Q: How does an antibody grip a largely helical surface where oily side chains lie among acidic ones? It has to cover the first kind without leaving the second short of polar partners. The target is a DUF4258 domain-containing protein from Methanocella conradii.

Target sequence: MSKKPRISVGHIKKLIKDGRVEFNEHGLYRSIQRNITIDQAIYTIMNGELIEKNENITPYPTAKFRCEIDGKMLIVHITQSRFYIVIRTVYWES

Starting antibody Fv: VH: EVKLVESGGGLVKPGGSLKLSCAASGFTLSSYAMSWVRQTADKRLEWVASITPLGYVFYSGSVKGRFTISRDIARNILYLQMSSLRSEDTAMYYCARGINGPLAFDHWGQGTLVTVSS VL: DVVVTQTPLSLPVSLGDQASISCRSSEVLPSKERGLLIEWYLQKPGQSPKLLIYKLSDRYPGVPDRFSGSGSGTDFTLKISRVEAEDLGVYYCFDNLFVKSKFGGGTKLEIK

A: All structures and outcomes here are computed, not measured. Numbering is sequential along each chain. Binder residues carry HC or LC, for heavy or light chain, and unmarked residues are the target's. Each mutant is built on, and compared with, the best design so far.

Q: Does HC Phe58→Glu/LC Glu33→Arg improve binding? The phenylalanine rests on Ile38, the glutamate on Tyr29.

A: No, a large regression is predicted, with no reliable pose. A charge beside oily Ile38 may be costly, though the charge reversal could also be responsible.

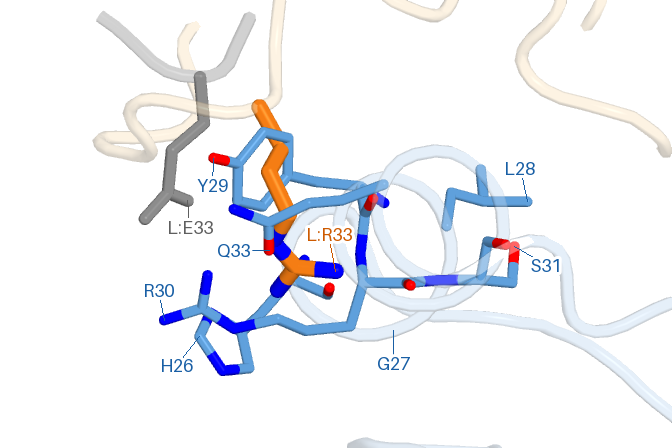
LC Glu33→Arg near His26 and Tyr29, overlaid on the earlier pose, with the old side chain gray, the new orange and target residues blue. Here and below, any dashes link polar atoms that lie close in one sampled model; the text goes by what most predictions agree on, which may be fewer bonds.

Q: Would HC Tyr56→Leu/LC Arg34→Lys bind better or worse? The tyrosine covers Ile42, and the arginine forms a salt bridge with Glu25.

A: Far worse in the model, which finds no dependable placement. Leucine offers less surface and lysine fewer hydrogen bonds, so either may matter.

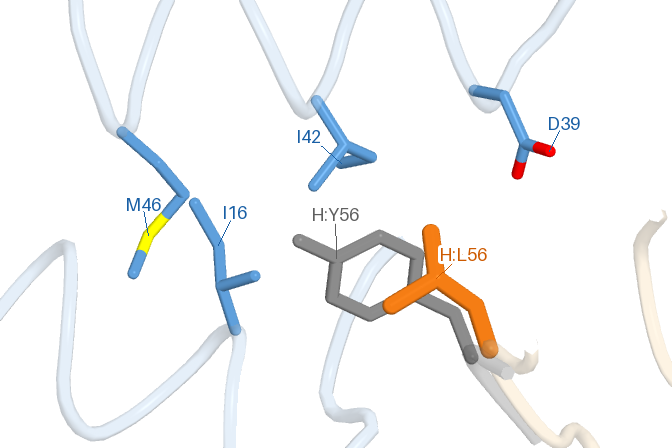
HC Tyr56→Leu with Ile16, Asp39, Ile42 and Met46.

Q: Would you expect HC Pro102→Leu/LC Leu97→Phe to loosen the hold? The proline meets Ile32, and the leucine grazes Leu28.

A: No, the predicted hold tightens, and both mutations are kept. HC Leu102 has no lasting contact, but LC Phe97 spreads across Asn24, Glu25 and Leu28. LC Ser31 gains a hydrogen bond to Glu25, and LC Glu33 one to His26. The ring plausibly fills spare room, though its share is not isolated.

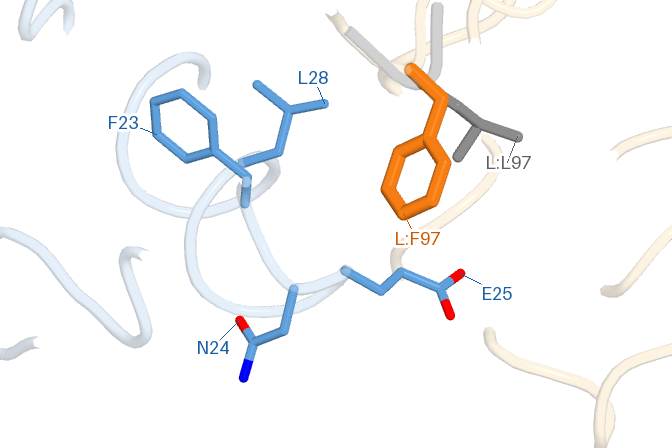
LC Leu97→Phe with Phe23, Asn24, Glu25 and Leu28.

Q: How would you rate HC Leu54→Met/LC Arg34→His? The leucine lies against Asp39 and the arginine against Glu25, each with a backbone hydrogen bond.

A: Most likely neutral for predicted binding, so neither is kept. Methionine retains the backbone bond and reaches Tyr43. Histidine hydrogen-bonds to Glu25, while LC Ser31 stops doing so. Gains and losses may cancel.

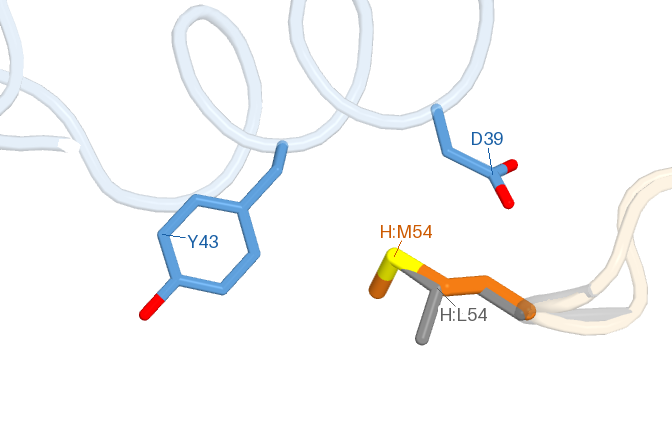
HC Leu54→Met with Asp39 and Tyr43.

Q: Would LC Phe98→Trp/LC Lys100→Tyr make the binder better? The phenylalanine contacts Val21, Glu22, Phe23 and Ile38, and the lysine pairs with Glu22.

A: Probably not; the prediction is far worse. Tryptophan loses Val21, and tyrosine only brushes Glu22. The missing salt bridge and the bulkier ring are both suspects.

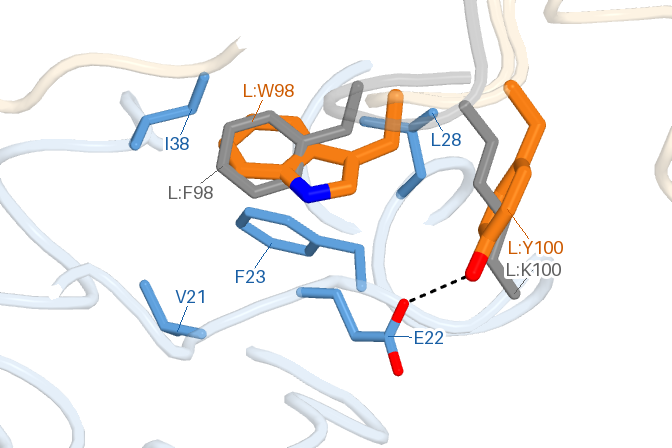
LC Phe98→Trp/LC Lys100→Tyr with Val21, Glu22, Phe23 and Ile38.

Q: What happens to binding with HC Gly101→Asn/LC Leu36→Gln? The glycine has no stable contact, and the leucine leans on Tyr29.

A: It is predicted to rise, and both are carried forward. Asparagine hydrogen-bonds to the target's Ser31 and the backbone of Ile36 and Ile38, and touches Thr37. Glutamine stays on Tyr29, LC Arg34 regains its salt bridge, and LC Leu37 adds Tyr29 and Ile32. A small amide seems suited to that exposed backbone, though both mutations may contribute.

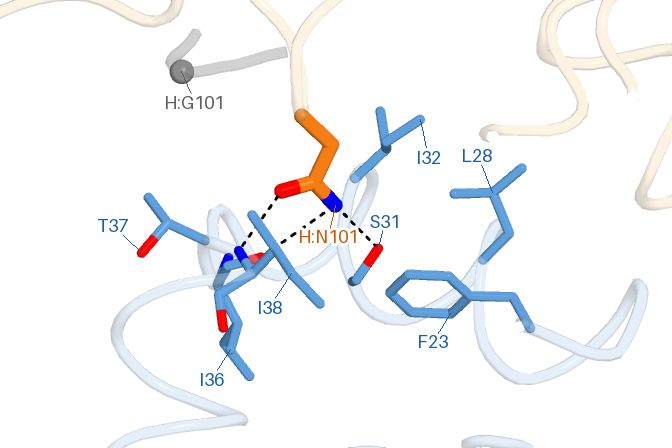
HC Gly101→Asn with the target's Ser31, Ile36, Thr37 and Ile38, the old binder overlaid on the new pose.

Q: Is HC Leu54→Pro/LC Val99→Gly an improvement? The leucine's backbone bonds to Asp39, and the valine skims Val21 and Glu22.

A: No, the model shows a large regression and no trustworthy complex. Proline lacks a backbone NH to offer Asp39, and glycine may slacken its loop.

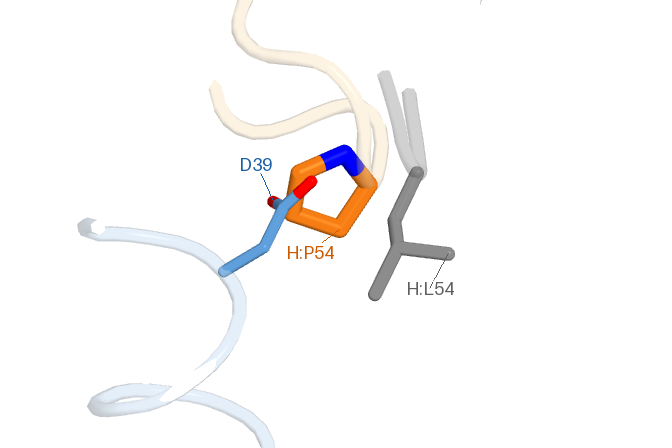
HC Leu54→Pro beside Asp39, overlaid on the earlier pose.

Q: Does HC Leu54→Phe/LC Ser31→Tyr bind better or worse? These residues hydrogen-bond to Asp39 and Glu25, respectively.

A: Worse, by prediction. Phenylalanine preserves the Asp39 contacts, but tyrosine hardly reaches Glu25. Its hydroxyl probably sits too far out to replace serine's.

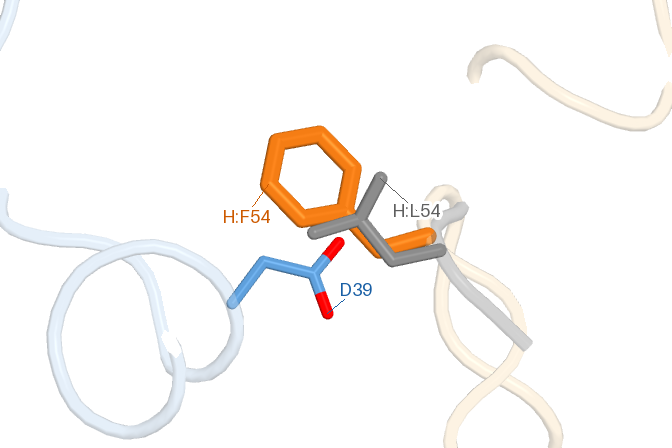
HC Leu54→Phe beside Asp39.

Q: Would LC Ser31→Arg/LC Gln36→Asn loosen the hold? The serine bonds to Glu25, and the glutamine lies on Tyr29.

A: Yes, the modelled hold loosens greatly. Neither replacement keeps a steady contact, and LC Arg34 loses its salt bridge. Arginine may be too long here and asparagine too short.

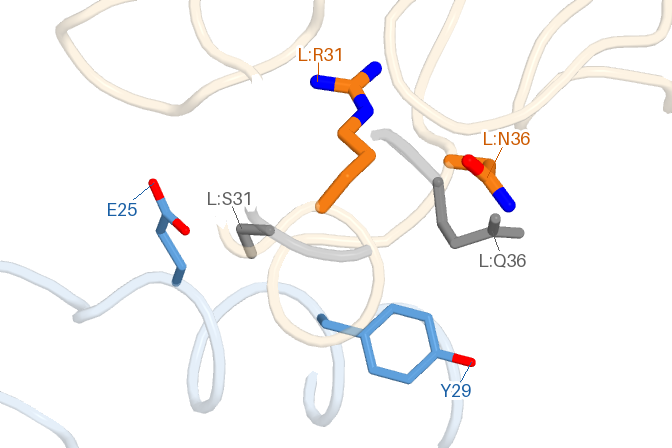
LC Ser31→Arg/LC Gln36→Asn with Glu25 and Tyr29.

Q: How does LC Glu33→Arg/LC Phe97→Val rate? The glutamate bonds to His26 and touches Tyr29, while the ring covers Asn24 and Glu25.

A: Very harmful to predicted binding. Arginine forms a salt bridge with Glu25 but leaves His26 and Tyr29, and valine merely grazes Leu28. The new ion pair apparently cannot repay those losses.

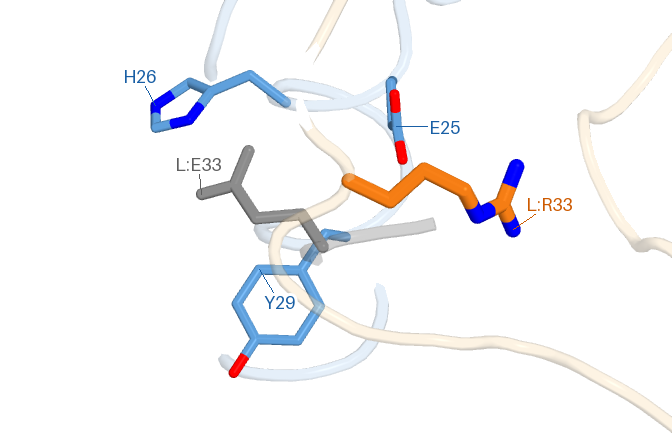
LC Glu33→Arg with Glu25, His26 and Tyr29.

Q: Would HC Val57→Ile/LC Phe98→Ser make a better binder? The valine brushes Gly19, and the ring contacts Val21, Glu22, Phe23, Leu28 and Ile38.

A: Probably not; it looks far worse in the model, with no settled pose. Serine presumably leaves that mostly hydrophobic patch uncovered, a larger change than lengthening valine.

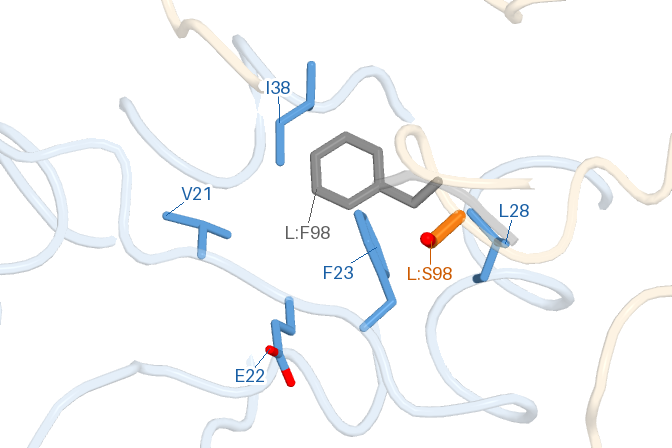
LC Phe98→Ser with Val21, Phe23, Leu28 and Ile38, overlaid on the earlier pose.

Q: What does HC Tyr56→Ile/LC Glu33→Leu do to binding? The tyrosine sits on Ile42, and the glutamate engages His26 and Tyr29.

A: Predicted binding falls steeply, and the placement is uncertain. Leucine cannot hydrogen-bond to His26, and isoleucine may be a poor substitute for a flat ring.

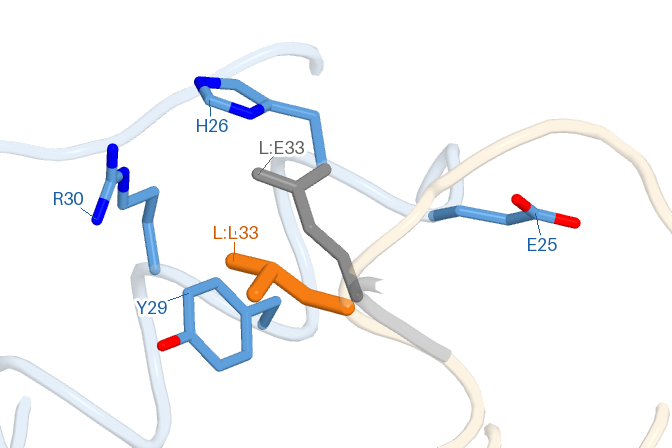
LC Glu33→Leu with His26 and Tyr29, overlaid on the earlier pose.

Q: Does HC Ala33→Tyr/HC Ala104→Gly improve binding? Neither alanine has a consistent target contact.

A: Yes, an improvement is predicted, and both are kept. Tyrosine only just reaches Ile38, and glycine makes no steady contact. However, HC Leu102 now meets Phe23, HC Leu103 meets Ile32, and Leu28 passes from LC Phe98 to LC Phe97. The effect looks indirect, perhaps a resettling of HC's third binding loop.

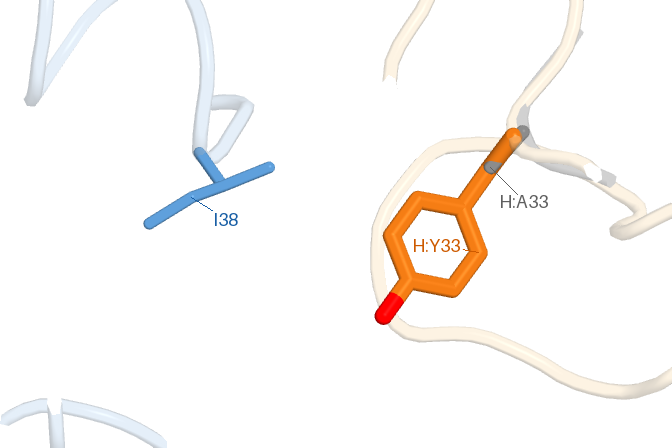
HC Ala33→Tyr beside Ile38.

Q: Is LC Leu37→Ile/LC Phe97→Ile better or worse? The leucine touches Leu28, Tyr29 and Ile32, and the ring Asn24, Glu25 and Leu28.

A: Far worse, the model suggests. LC Ile37 only skims Leu28 and Ile32, LC Ile97 only Leu28, and LC Ser31 loses its hydrogen bond. Shape seems to matter as much as oiliness.

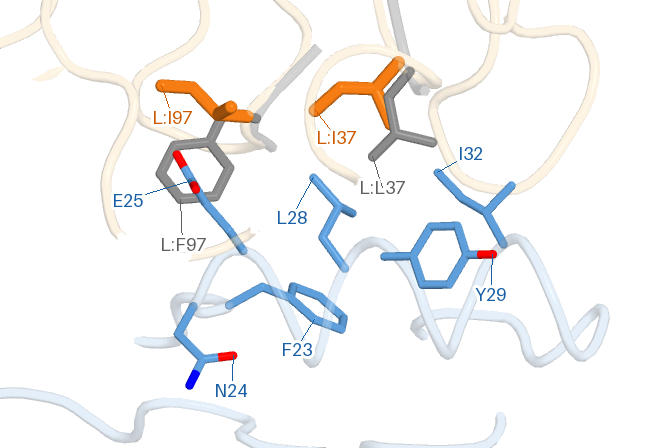
LC Leu37→Ile/LC Phe97→Ile with Asn24, Glu25, Leu28, Tyr29 and Ile32.

Q: Should HC Tyr56→Thr/LC Phe98→Trp loosen the hold? The tyrosine spans Ile16 and Ile42, and the phenylalanine Val21, Glu22 and Phe23.

A: Yes, greatly, in the prediction. Threonine keeps only Ile42, tryptophan trades Val21 and Glu22 for Ile38, and HC Phe58 leaves Gly19 and Val21. One replacement may be too small and the other too large.

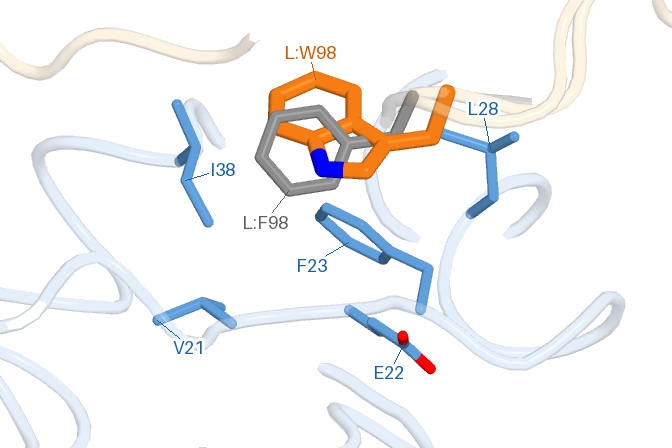
LC Phe98→Trp with Val21, Glu22, Phe23 and Ile38.

Q: How would you rate HC Thr52→Val/HC Val57→Asp? The threonine touches Ile38 and bonds to Asp39, while the valine grazes Gly19.

A: Very harmful, as modelled. HC Val52 touches Asp39 without a hydrogen bond, and the aspartate still only grazes Gly19. Losing the hydroxyl is a likely cause, though the added charge may also hurt.

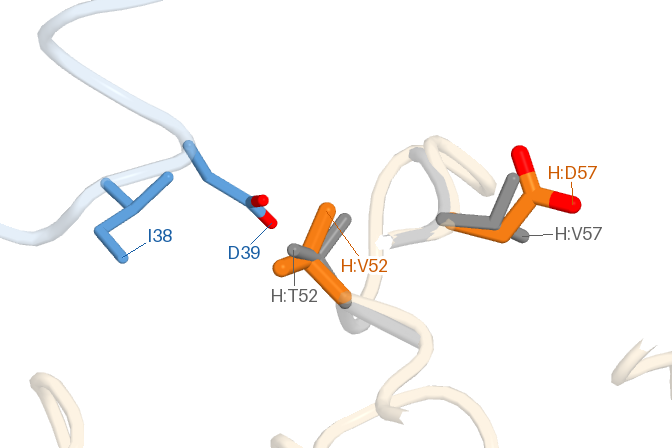
HC Thr52→Val/HC Val57→Asp with Ile38 and Asp39.

Q: Would LC Ser31→His/LC Phe98→Arg make the binder better? The serine bonds to Glu25, and the ring lies along Val21, Glu22 and Phe23.

A: Probably not; it is predicted to be far worse, with no credible pose. Arginine may suit Glu22 but not its oily neighbours, and histidine may crowd Glu25.

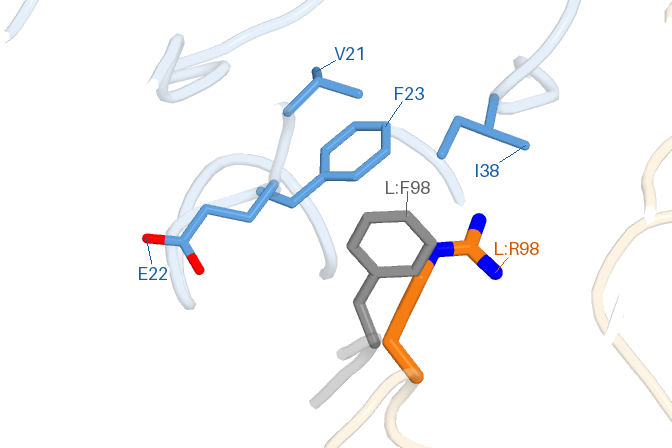
LC Phe98→Arg with Val21, Glu22, Phe23 and Ile38, overlaid on the earlier pose.

Q: What happens with LC Val99→Pro/LC Lys100→Glu? The valine brushes Val21 and Glu22, and the lysine pairs with Glu22.

A: Predicted binding drops sharply. Proline settles against Glu22, but the glutamate puts a like charge beside it, probably turning attraction into repulsion.

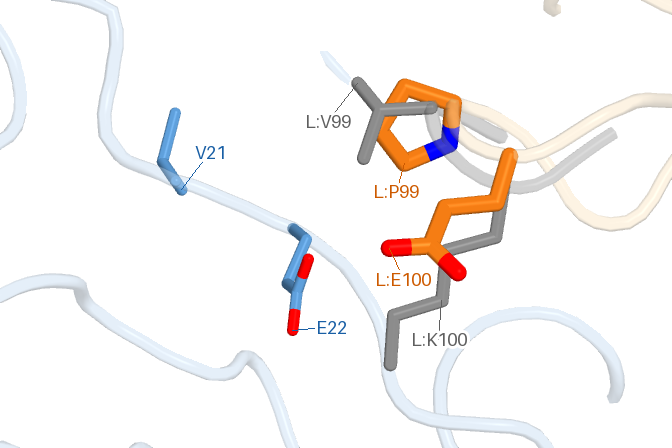
LC Val99→Pro/LC Lys100→Glu with Val21 and Glu22.

Q: Which design comes out best overall?

A: The one carrying HC Ala33→Tyr/HC Gly101→Asn/HC Pro102→Leu/HC Ala104→Gly/LC Leu36→Gln/LC Leu97→Phe. It is predicted to bind far better than the start, with a confidently modelled interface.

Its sequence: VH: EVKLVESGGGLVKPGGSLKLSCAASGFTLSSYYMSWVRQTADKRLEWVASITPLGYVFYSGSVKGRFTISRDIARNILYLQMSSLRSEDTAMYYCARGINNLLGFDHWGQGTLVTVSS VL: DVVVTQTPLSLPVSLGDQASISCRSSEVLPSKERGQLIEWYLQKPGQSPKLLIYKLSDRYPGVPDRFSGSGSGTDFTLKISRVEAEDLGVYYCFDNFFVKSKFGGGTKLEIK

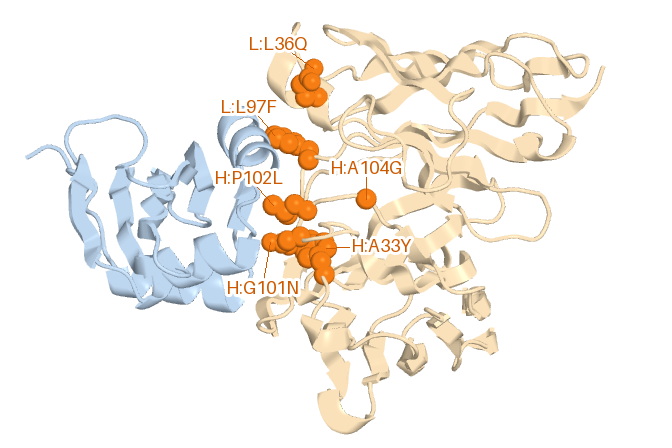
The final complex, with the target pale blue, the binder pale orange and changed side chains as orange spheres.

Q: What does this target want from a binder?

A: Mutations came in pairs, so individual preferences are inferences. The predictions favor aromatic cover: HC Tyr56 over Ile16 and Ile42, HC Phe58 at Gly19 and Val21, LC Phe98 along Val21 to Phe23, and LC Phe97 across Asn24, Glu25 and Leu28. Leucines at LC 37, HC 102 and HC 103 cover much of the remaining oily surface.

They also favor well-placed polar partners: HC Thr52 and the HC 54 backbone for Asp39, LC Lys100 for Glu22, LC Ser31 and LC Arg34 for Glu25, and LC Glu33 for His26. LC Gln36 lies on Tyr29, and HC Asn101 on Thr37 and Ile38, although its earlier hydrogen bonds are not evident in the final model.

They disfavor shrinking or charging those rings, tryptophan at LC 98, bulk at LC 31, proline at HC 54, an acid facing Glu22, and giving up the hydrogen bonds to Asp39 or His26.